Substitutions in a minibinder against a DUF1292 domain-containing protein

Target, a DUF1292 domain-containing protein from Peptoclostridium: MEPFRIIVMEKDLESGMLTNEITSYKIDKGGELIGAVHAEKTADGYVIDIKLTTDRDLEDWEYSAVFDYYDIEALGEDIVSAEEDTSFFNPVWAVRLKMDDDDEKMEAIIQSLTERHMAELESVYEEIKDKREDYREFDETPHVLD

Starting binder, an 84-residue minibinder: SIRVEVEVDGEIIELEQDPEKKNMSTKEAAAAIIQQLMNVLLELQLEPAPDAPPPTKEELEEILDEVKEELGVERKFHFPFPKR

Structure prediction before any mutation:
């Protein structure tokens, strides 16, 4: 996969607008799964908000199944928090990281995060491939379902 | 440097990347601009102007595709289009 440079812009929490680029990080793979990145200034320094998403468009049943089977604890090293975000047409996991001045450390954390996300997605896709019937919507074709 | 200006719902979005400052190729700098545009569009969608409906998924796709074509970006991105 092609290397990617993540541009981290500061979000002004009062206006909600992205303002200045404050840093950037190079990662070797998985950058295409990062749907959004910004930083927020807090009393203790910057927090980076990363929105991880899927590598493909999903049918409605797959959307539900991916959230059901995705183990969010798989993301849980060197992060502040991670949570599901249902505000998007694709699944999103919103991850917050504490920003550190050591660029190499931050790049390693982000690279490990994206690799964990990729691995968990692949595991989920394999797990759900035979589960479509568990998510089938009712239709009006009676007596076909036996 | 590479510079893009896009108007969305009356808002002017201006993005710039200088490949020499970050030791990037021109191709990498163009991809970084697309990533920045995705971030800005997401925030505009999440906090839309009070009197305007938010852009549709199709409108956001058109904006991204036009800029990708203008910059010659072939790299695939997965923008998690907001529902609102």
């Amino acid at each position: 996969m092609e290397p990617f440079r993540i541009i981290v812009m500061e979000k002004d929490l009062e206006s909600g607008m992205l303002t200045n680029e404050i840093t950037s990080y190079k990662i070797d793979k998985g950058g295409e799964l990062i749907g959004a990145v910004h930083a927020e200034k807090t009393a203790d320094g910057y927090v980076i908000d990363i929105k991880l998403t899927t590598d493909r468009d999903l049918e409605d049943w797959e959307y539900s199944a991916v959230f059901d089977y995705y183990d969010i604890e798989a993301l849980g090293e060197d992060i502040v928090s991670a949570e599901e975000d249902t505000s998007f047409f694709n699944p999103v996991w919103a991850v917050r990281l504490k920003m550190d001045d050591d660029d190499e450390k931050m790049e390693a954390i982000i690279q490990s995060l994206t690799e964990r996300h990729m691995a968990e997605l692949e595991s989920v896709y394999e797990e759900i491939k035979d589960k479509r019937e568990d998510y089938r919507e009712f239709d009006e074709t009676p007596h076909v379902l036996d | 440097s590479i510079r893009v200006e896009v108007e969305v719902d009356g808002e002017i979005i201006e993005l710039e990347q200088d490949p020499e400052k970050k030791n990037m190729s021109t191709k990498e700098a163009a991809a970084a601009i697309i990533q920045q545009l995705m971030n800005v569009l997401l925030e505009l969608q999440l906090e839309p102007a009070p009197d305007a409906p938010p852009p549709t998924k199709e409108e956001l796709e058109e904006i991204l595709d036009e800029v990708k074509e203008e910059l010659g970006v072939e790299r695939k991105f997965h923008f998690p289009f907001p529902k609102r």

The site combined exposed strands with neighboring loops. The binder's first helix lay across target F4, I7, M9, L18 and A36, while its C-terminal loop ran past target D55 to F88 and F89. Charged target residues, including E2, K11 and E21, bordered these nonpolar surfaces. All structures and binding effects described here came from calculation rather than experiment. Each mutant was built on the running best, initially the starting binder, and compared with it. Substitutions always refer to the binder.

1. The first mutant combined K22V and R75I, both in loops. Binder K22 had rested against target R5, I7 and S24 and formed a salt bridge with E21, while binder R75 had hydrogen-bonded to the backbone of target E2 and P3. The pair was predicted to be severely deleterious, and no reliable complex emerged. Valine and isoleucine can supply neither a charge nor a side-chain hydrogen bond, a plausible cause, although the two effects could not be separated.

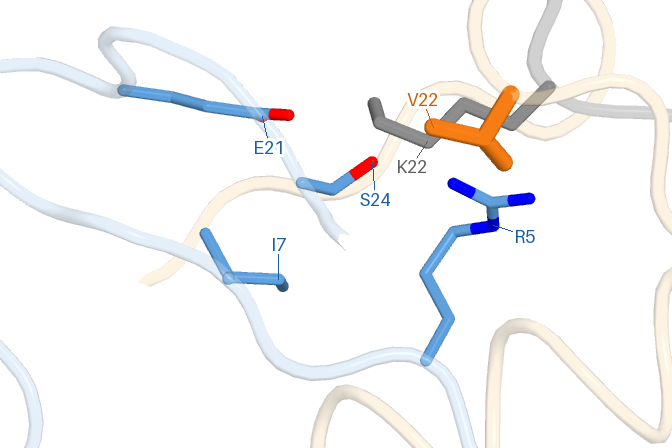
K22V near target R5, I7, E21 and S24, with the old side chain gray, the new one orange and target residues blue. Throughout, dashed lines are the polar contacts of just the one model drawn; the text goes by what most predictions agree on, which may be fewer bonds.

2. A32V and Q35K changed the first helix, where binder A32 had touched target I7, and binder Q35 had touched target F4 and hydrogen-bonded to the I7 backbone. Together they were predicted to weaken binding greatly, leaving the binder's placement uncertain. Valine may have crowded I7, or lysine may have brought a charge into nonpolar surroundings.

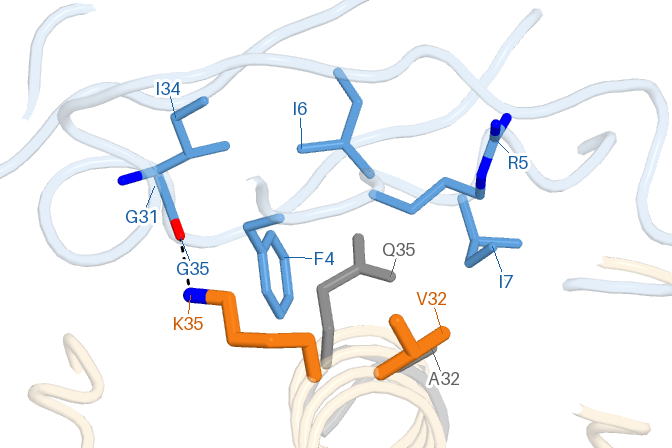
Q35K and A32V near target F4, I6, I7 and I34.

3. N39S shortened a first-helix residue that had contacted target A36 and hydrogen-bonded to the backbone of target V37. The substitution was predicted to be beneficial, and this mutant became the running best. Serine kept both interactions, and new contacts joined binder A31, L42 and L44 to target F4, A36 and M17, respectively. The smaller side chain probably let the helix settle more closely without giving up its hydrogen bond.

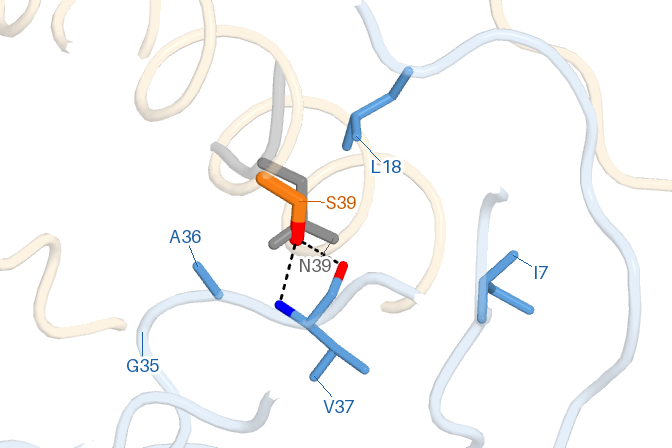
N39S near target G35, A36 and V37.

4. P48L replaced a loop proline that had no consistent contact with the target. It was predicted to be neutral and was not kept. Leucine found no lasting partner either, suggesting that this position lay outside the working interface.

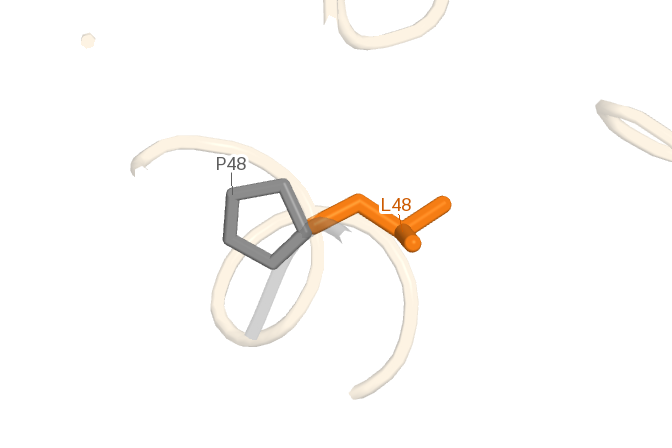
P48L, with no target residue near enough to be drawn.

5. T26D and Q35F both fell in the first helix. Binder T26 had made no regular target contact, whereas Q35 had engaged target F4 and the I7 backbone. The mutant was predicted to be harmless but offered no advantage, and was set aside. D26 remained unengaged, while the phenylalanine spread over target F4, I6, I34, A36 and V37. Broader nonpolar packing may have offset the loss of the hydrogen bond and of a salt bridge between binder R75 and target E32.

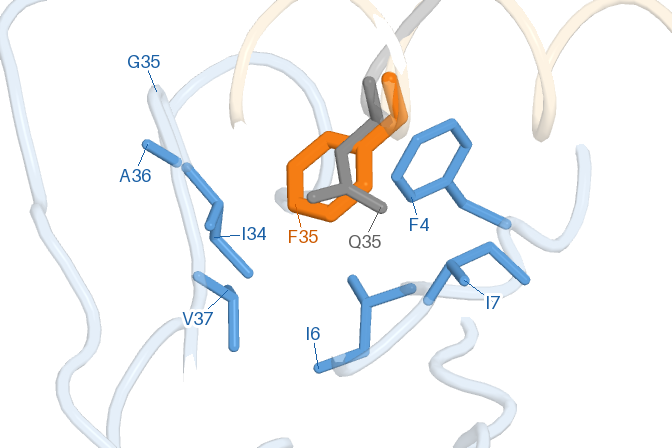
Q35F near target F4, I6, I34, A36 and V37.

6. L46E put a charge on a first-helix position that had leaned against target F88. Its predicted effect was neutral, so leucine stayed. The glutamate only grazed target K11 and K51. The leucine contact was apparently dispensable, and mere proximity to lysines brought no evident benefit.

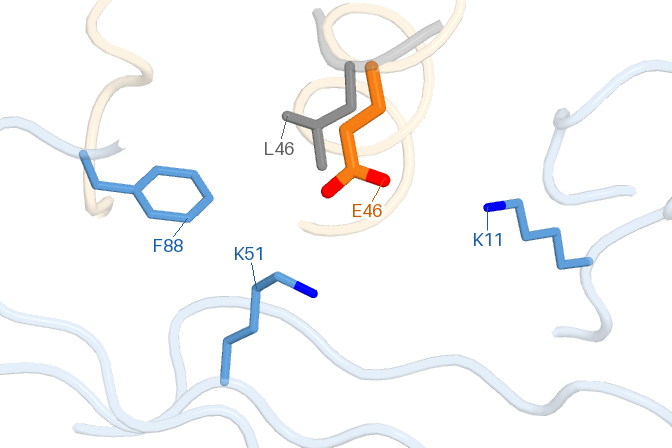
L46E near target K11, K51 and F88.

7. L46E, removing the same contact with target F88, was next paired with F81L in the C-terminal loop, where binder F81 had formed a main-chain hydrogen bond with target F89. This combination was predicted to be harmful. The hydrogen bond survived and E46 hardly reached target K11, but binder L42 lost target A36. Because L46E alone had been neutral, F81L or its combination with L46E was the likely cause. The aromatic ring may have helped to shape the loop.

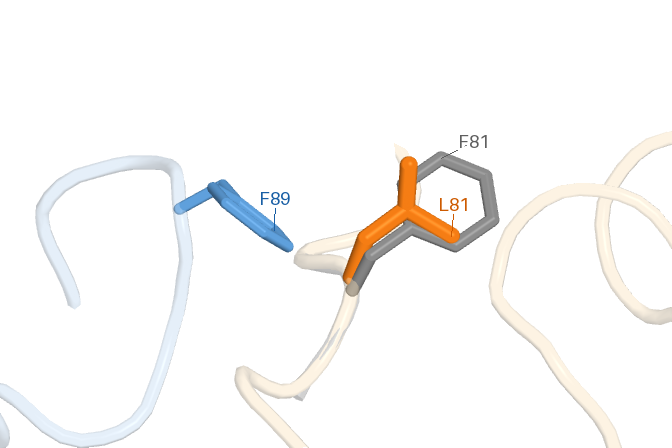
F81L beside target F89.

8. K27R and E43K altered two charged residues of the first helix. Binder K27 had formed a salt bridge with target E2, and binder E43 had formed one with target K11 while touching L18. The mutant was predicted to weaken binding. R27 preserved its bridge, but K43 retained only the L18 contact. Repulsion between K43 and target K11 was a reasonable explanation, though neither substitution was tested alone.

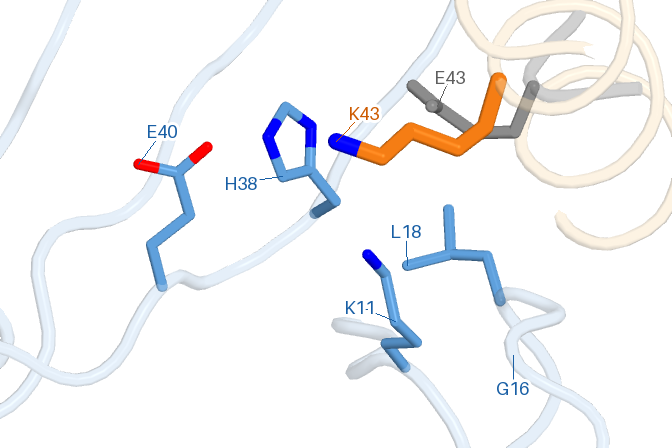
E43K near target K11, G16 and L18.

9. Q17Y lay in the binder's second strand, where glutamine had touched target I7 and hydrogen-bonded to target E21. A deleterious effect was predicted. Tyrosine still met I7 but made no bond to E21, and nearby binder K22 lost its contacts with target I7 and S24. The bulky ring probably disturbed the way the two binder residues shared this patch.

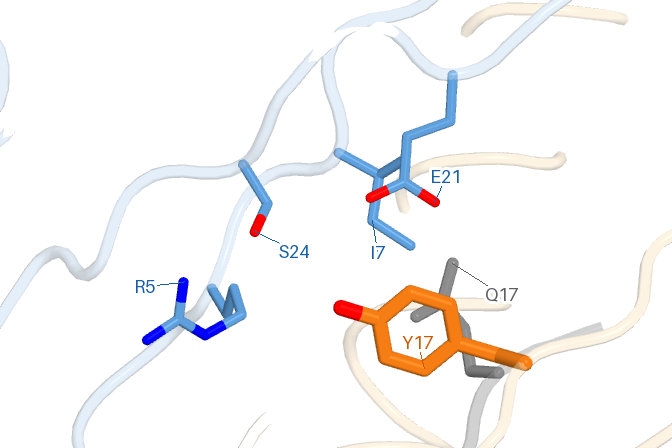
Q17Y near target I7, E21 and S24.

10. E43Q removed the first-helix charge paired with target K11, and H78R lengthened a C-terminal loop residue that had touched target D55 and hydrogen-bonded to its backbone. The pair was predicted to strengthen binding and joined N39S in the running best. Q43 gave up K11 but kept target L18 and hydrogen-bonded to the G16 backbone. R78 retained D55, reached target R56 and formed a salt bridge with D57, while binder F77 gained target G31 and E32. Arginine plausibly suited this acidic loop, but the gain could not be assigned to either substitution.

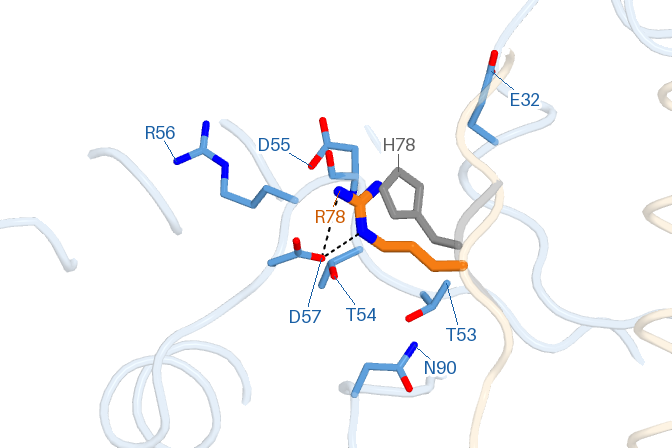
H78R near target D55, R56 and D57.

11. P80L enlarged a C-terminal loop residue that had sat against target G35 and F88. It was predicted to be neutral and was not carried forward. Leucine kept those partners and added target K51, T53, N90 and V92. The extra contacts did not explain the unchanged outcome, although losing proline's rigidity may have canceled their benefit.

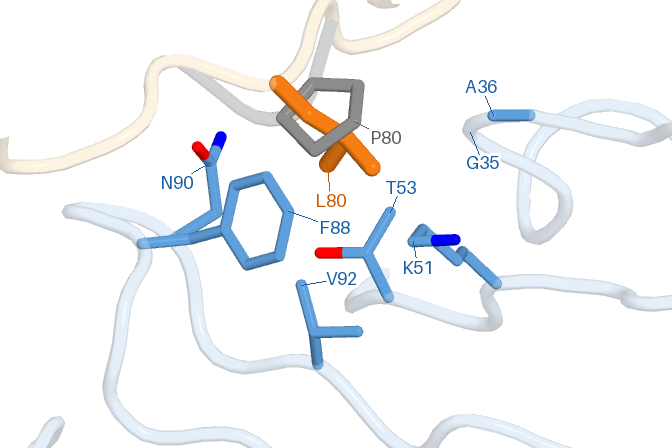
P80L near target G35, K51, T53, F88, N90 and V92.

12. A31L and S39V enlarged two small residues of the first helix. Binder A31 had touched target F4, and binder S39 had touched target A36 and bonded to the V37 backbone. The mutant was predicted to be very harmful, and no dependable binding arrangement was found. Either larger group could have pushed the helix away, and valine also lacked the hydrogen-bonding group that both asparagine and serine had offered.

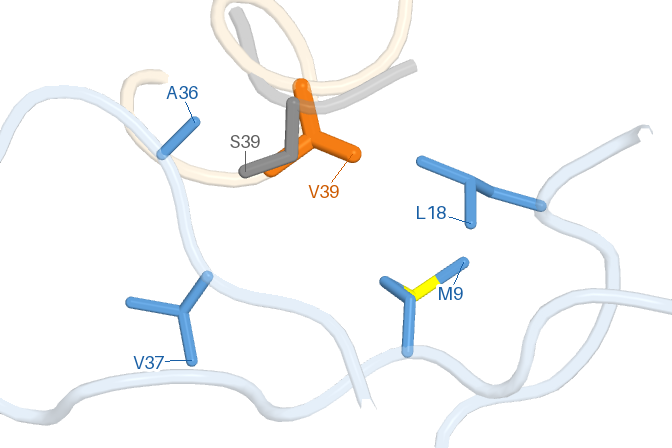
S39V near target M9, L18, A36 and V37.

13. E47N changed a loop residue that had formed a salt bridge with target K11 and contacted G16. The exchange was predicted to be harmless, without improving on the running best. Asparagine lost the bridge and hydrogen-bonded to the target G16 backbone, while binder Q43 lost its own bond there. The K11 bridge therefore seemed expendable, and the backbone bond had simply changed hands.

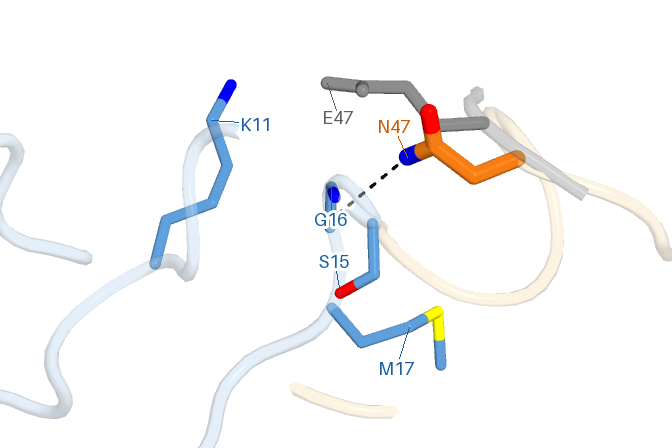
E47N near target K11, S15, G16 and M17.

14. P82V replaced a C-terminal loop proline lying against target F88. The prediction was again neutral, and proline was retained. Valine met the same ring, which binder L46 now also touched. Either compact nonpolar side chain appeared adequate here.

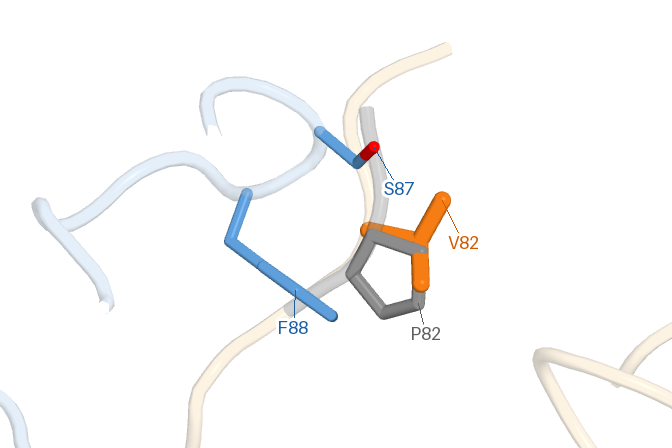
P82V beside target S87 and F88.

15. Q17R returned to the second-strand glutamine that contacted target I7 and E21. It was predicted to weaken binding sharply. Arginine kept I7 and formed a salt bridge with E21, but binder K22 lost its own bridge to E21 and its contacts with target R5 and I7. The two positive side chains probably competed for one carboxylate, so the new bridge came at the expense of an existing network.

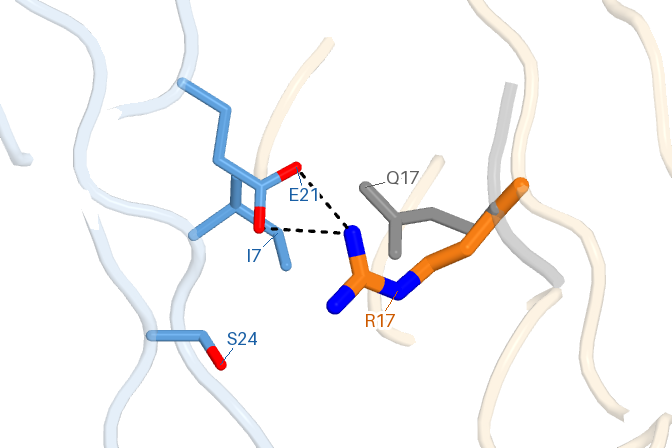
Q17R near target I7, E21 and S24.

16. R78N and F81W both lay in the C-terminal loop. Binder R78 had engaged target D55, R56 and D57, and binder F81 had bonded to target F89 through the main chain. The mutant was predicted to be deleterious. Tryptophan kept that bond and added packing against F89, whereas asparagine bonded to the backbone of target T54 and R56 and lost D55 and D57. Losing the salt bridge was a plausible cost, though a contribution from tryptophan could not be excluded.

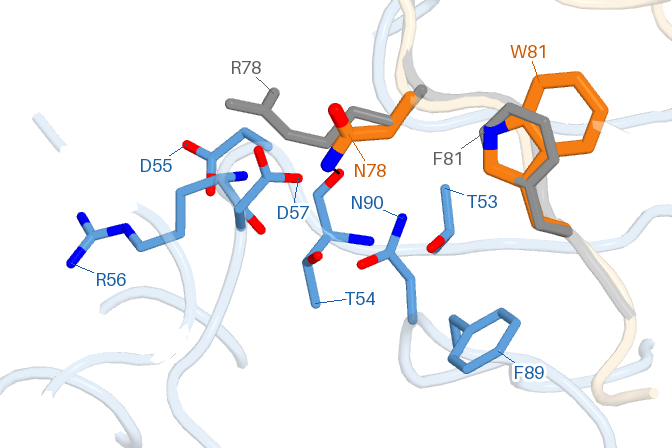
R78N and F81W near target T54, D55, R56, D57 and F89.

17. Q17H placed an imidazole where the second-strand glutamine had met target I7 and E21. It was predicted to be strongly harmful. Histidine touched I7 without bonding to E21, and binder K22 lost target S24. These changes did not fully explain the size of the penalty, but every replacement of Q17 had cost K22 some contact, suggesting that glutamine reached E21 while leaving its neighbor in place.

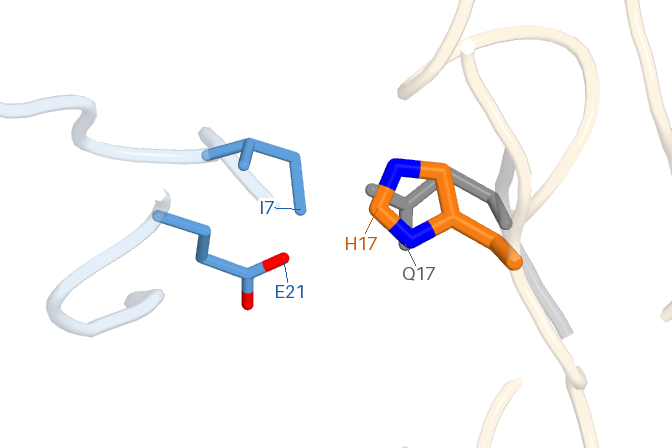
Q17H near target I7 and E21.

18. V40I enlarged a first-helix residue resting on target M9 and L18, and R78P replaced the loop arginine engaging target D55, R56 and D57. The pair was predicted to weaken binding. Isoleucine kept both partners, but proline only touched D55, with no hydrogen bond or salt bridge. As with R78N, binder F77 lost target G31. Both mutants pointed toward a useful role for arginine, although each carried a second substitution.

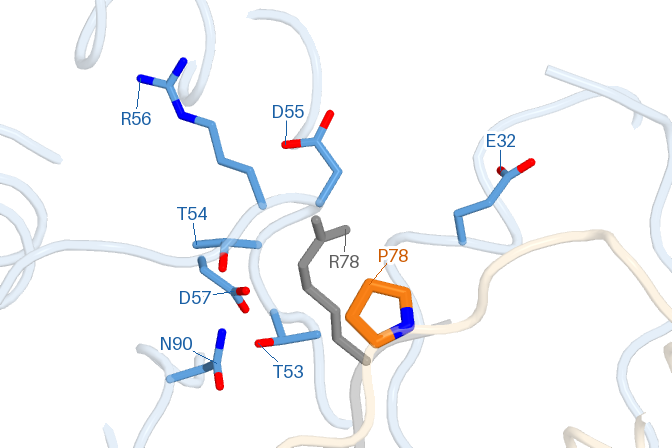
R78P near target D55, R56 and D57.

The overall best was mutant 10, carrying N39S, E43Q and H78R. It was predicted to bind far better than the starting binder, and its interface was modeled with confidence.

Final binder: SIRVEVEVDGEIIELEQDPEKKNMSTKEAAAAIIQQLMSVLLQLQLEPAPDAPPPTKEELEEILDEVKEELGVERKFRFPFPKR

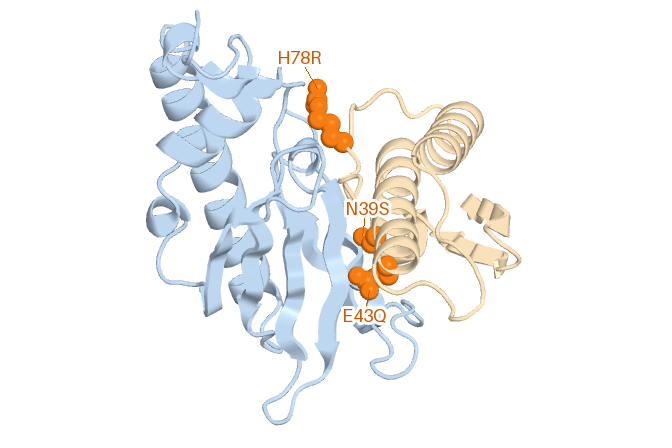
The final complex, with the target pale blue, the binder pale orange and the side chains that differ from the start as orange spheres.

The predictions favored a closely fitted first helix, with small residues at binder positions 31 and 32 against target F4 and I7, and a small hydrogen-bonding residue at 39 beside target A36 and V37. At target I7 and E21, they favored binder Q17 together with K22. The preferred design also placed R75 at the target's N-terminus, neutral Q43 near target G16 and L18, and R78 at the acidic D55–D57 loop, and it kept F81 beside target F89. The evidence for these side chains, apart from Q17 and S39, came from paired substitutions. Binder positions 46, 47, 48, 80 and 82 tolerated the changes tried, without predicted gain. The results argued against replacing Q17, stripping the charges from K22 and R75 together, adding bulk at the helix's closest approaches, or placing a positive residue at 43 near target K11.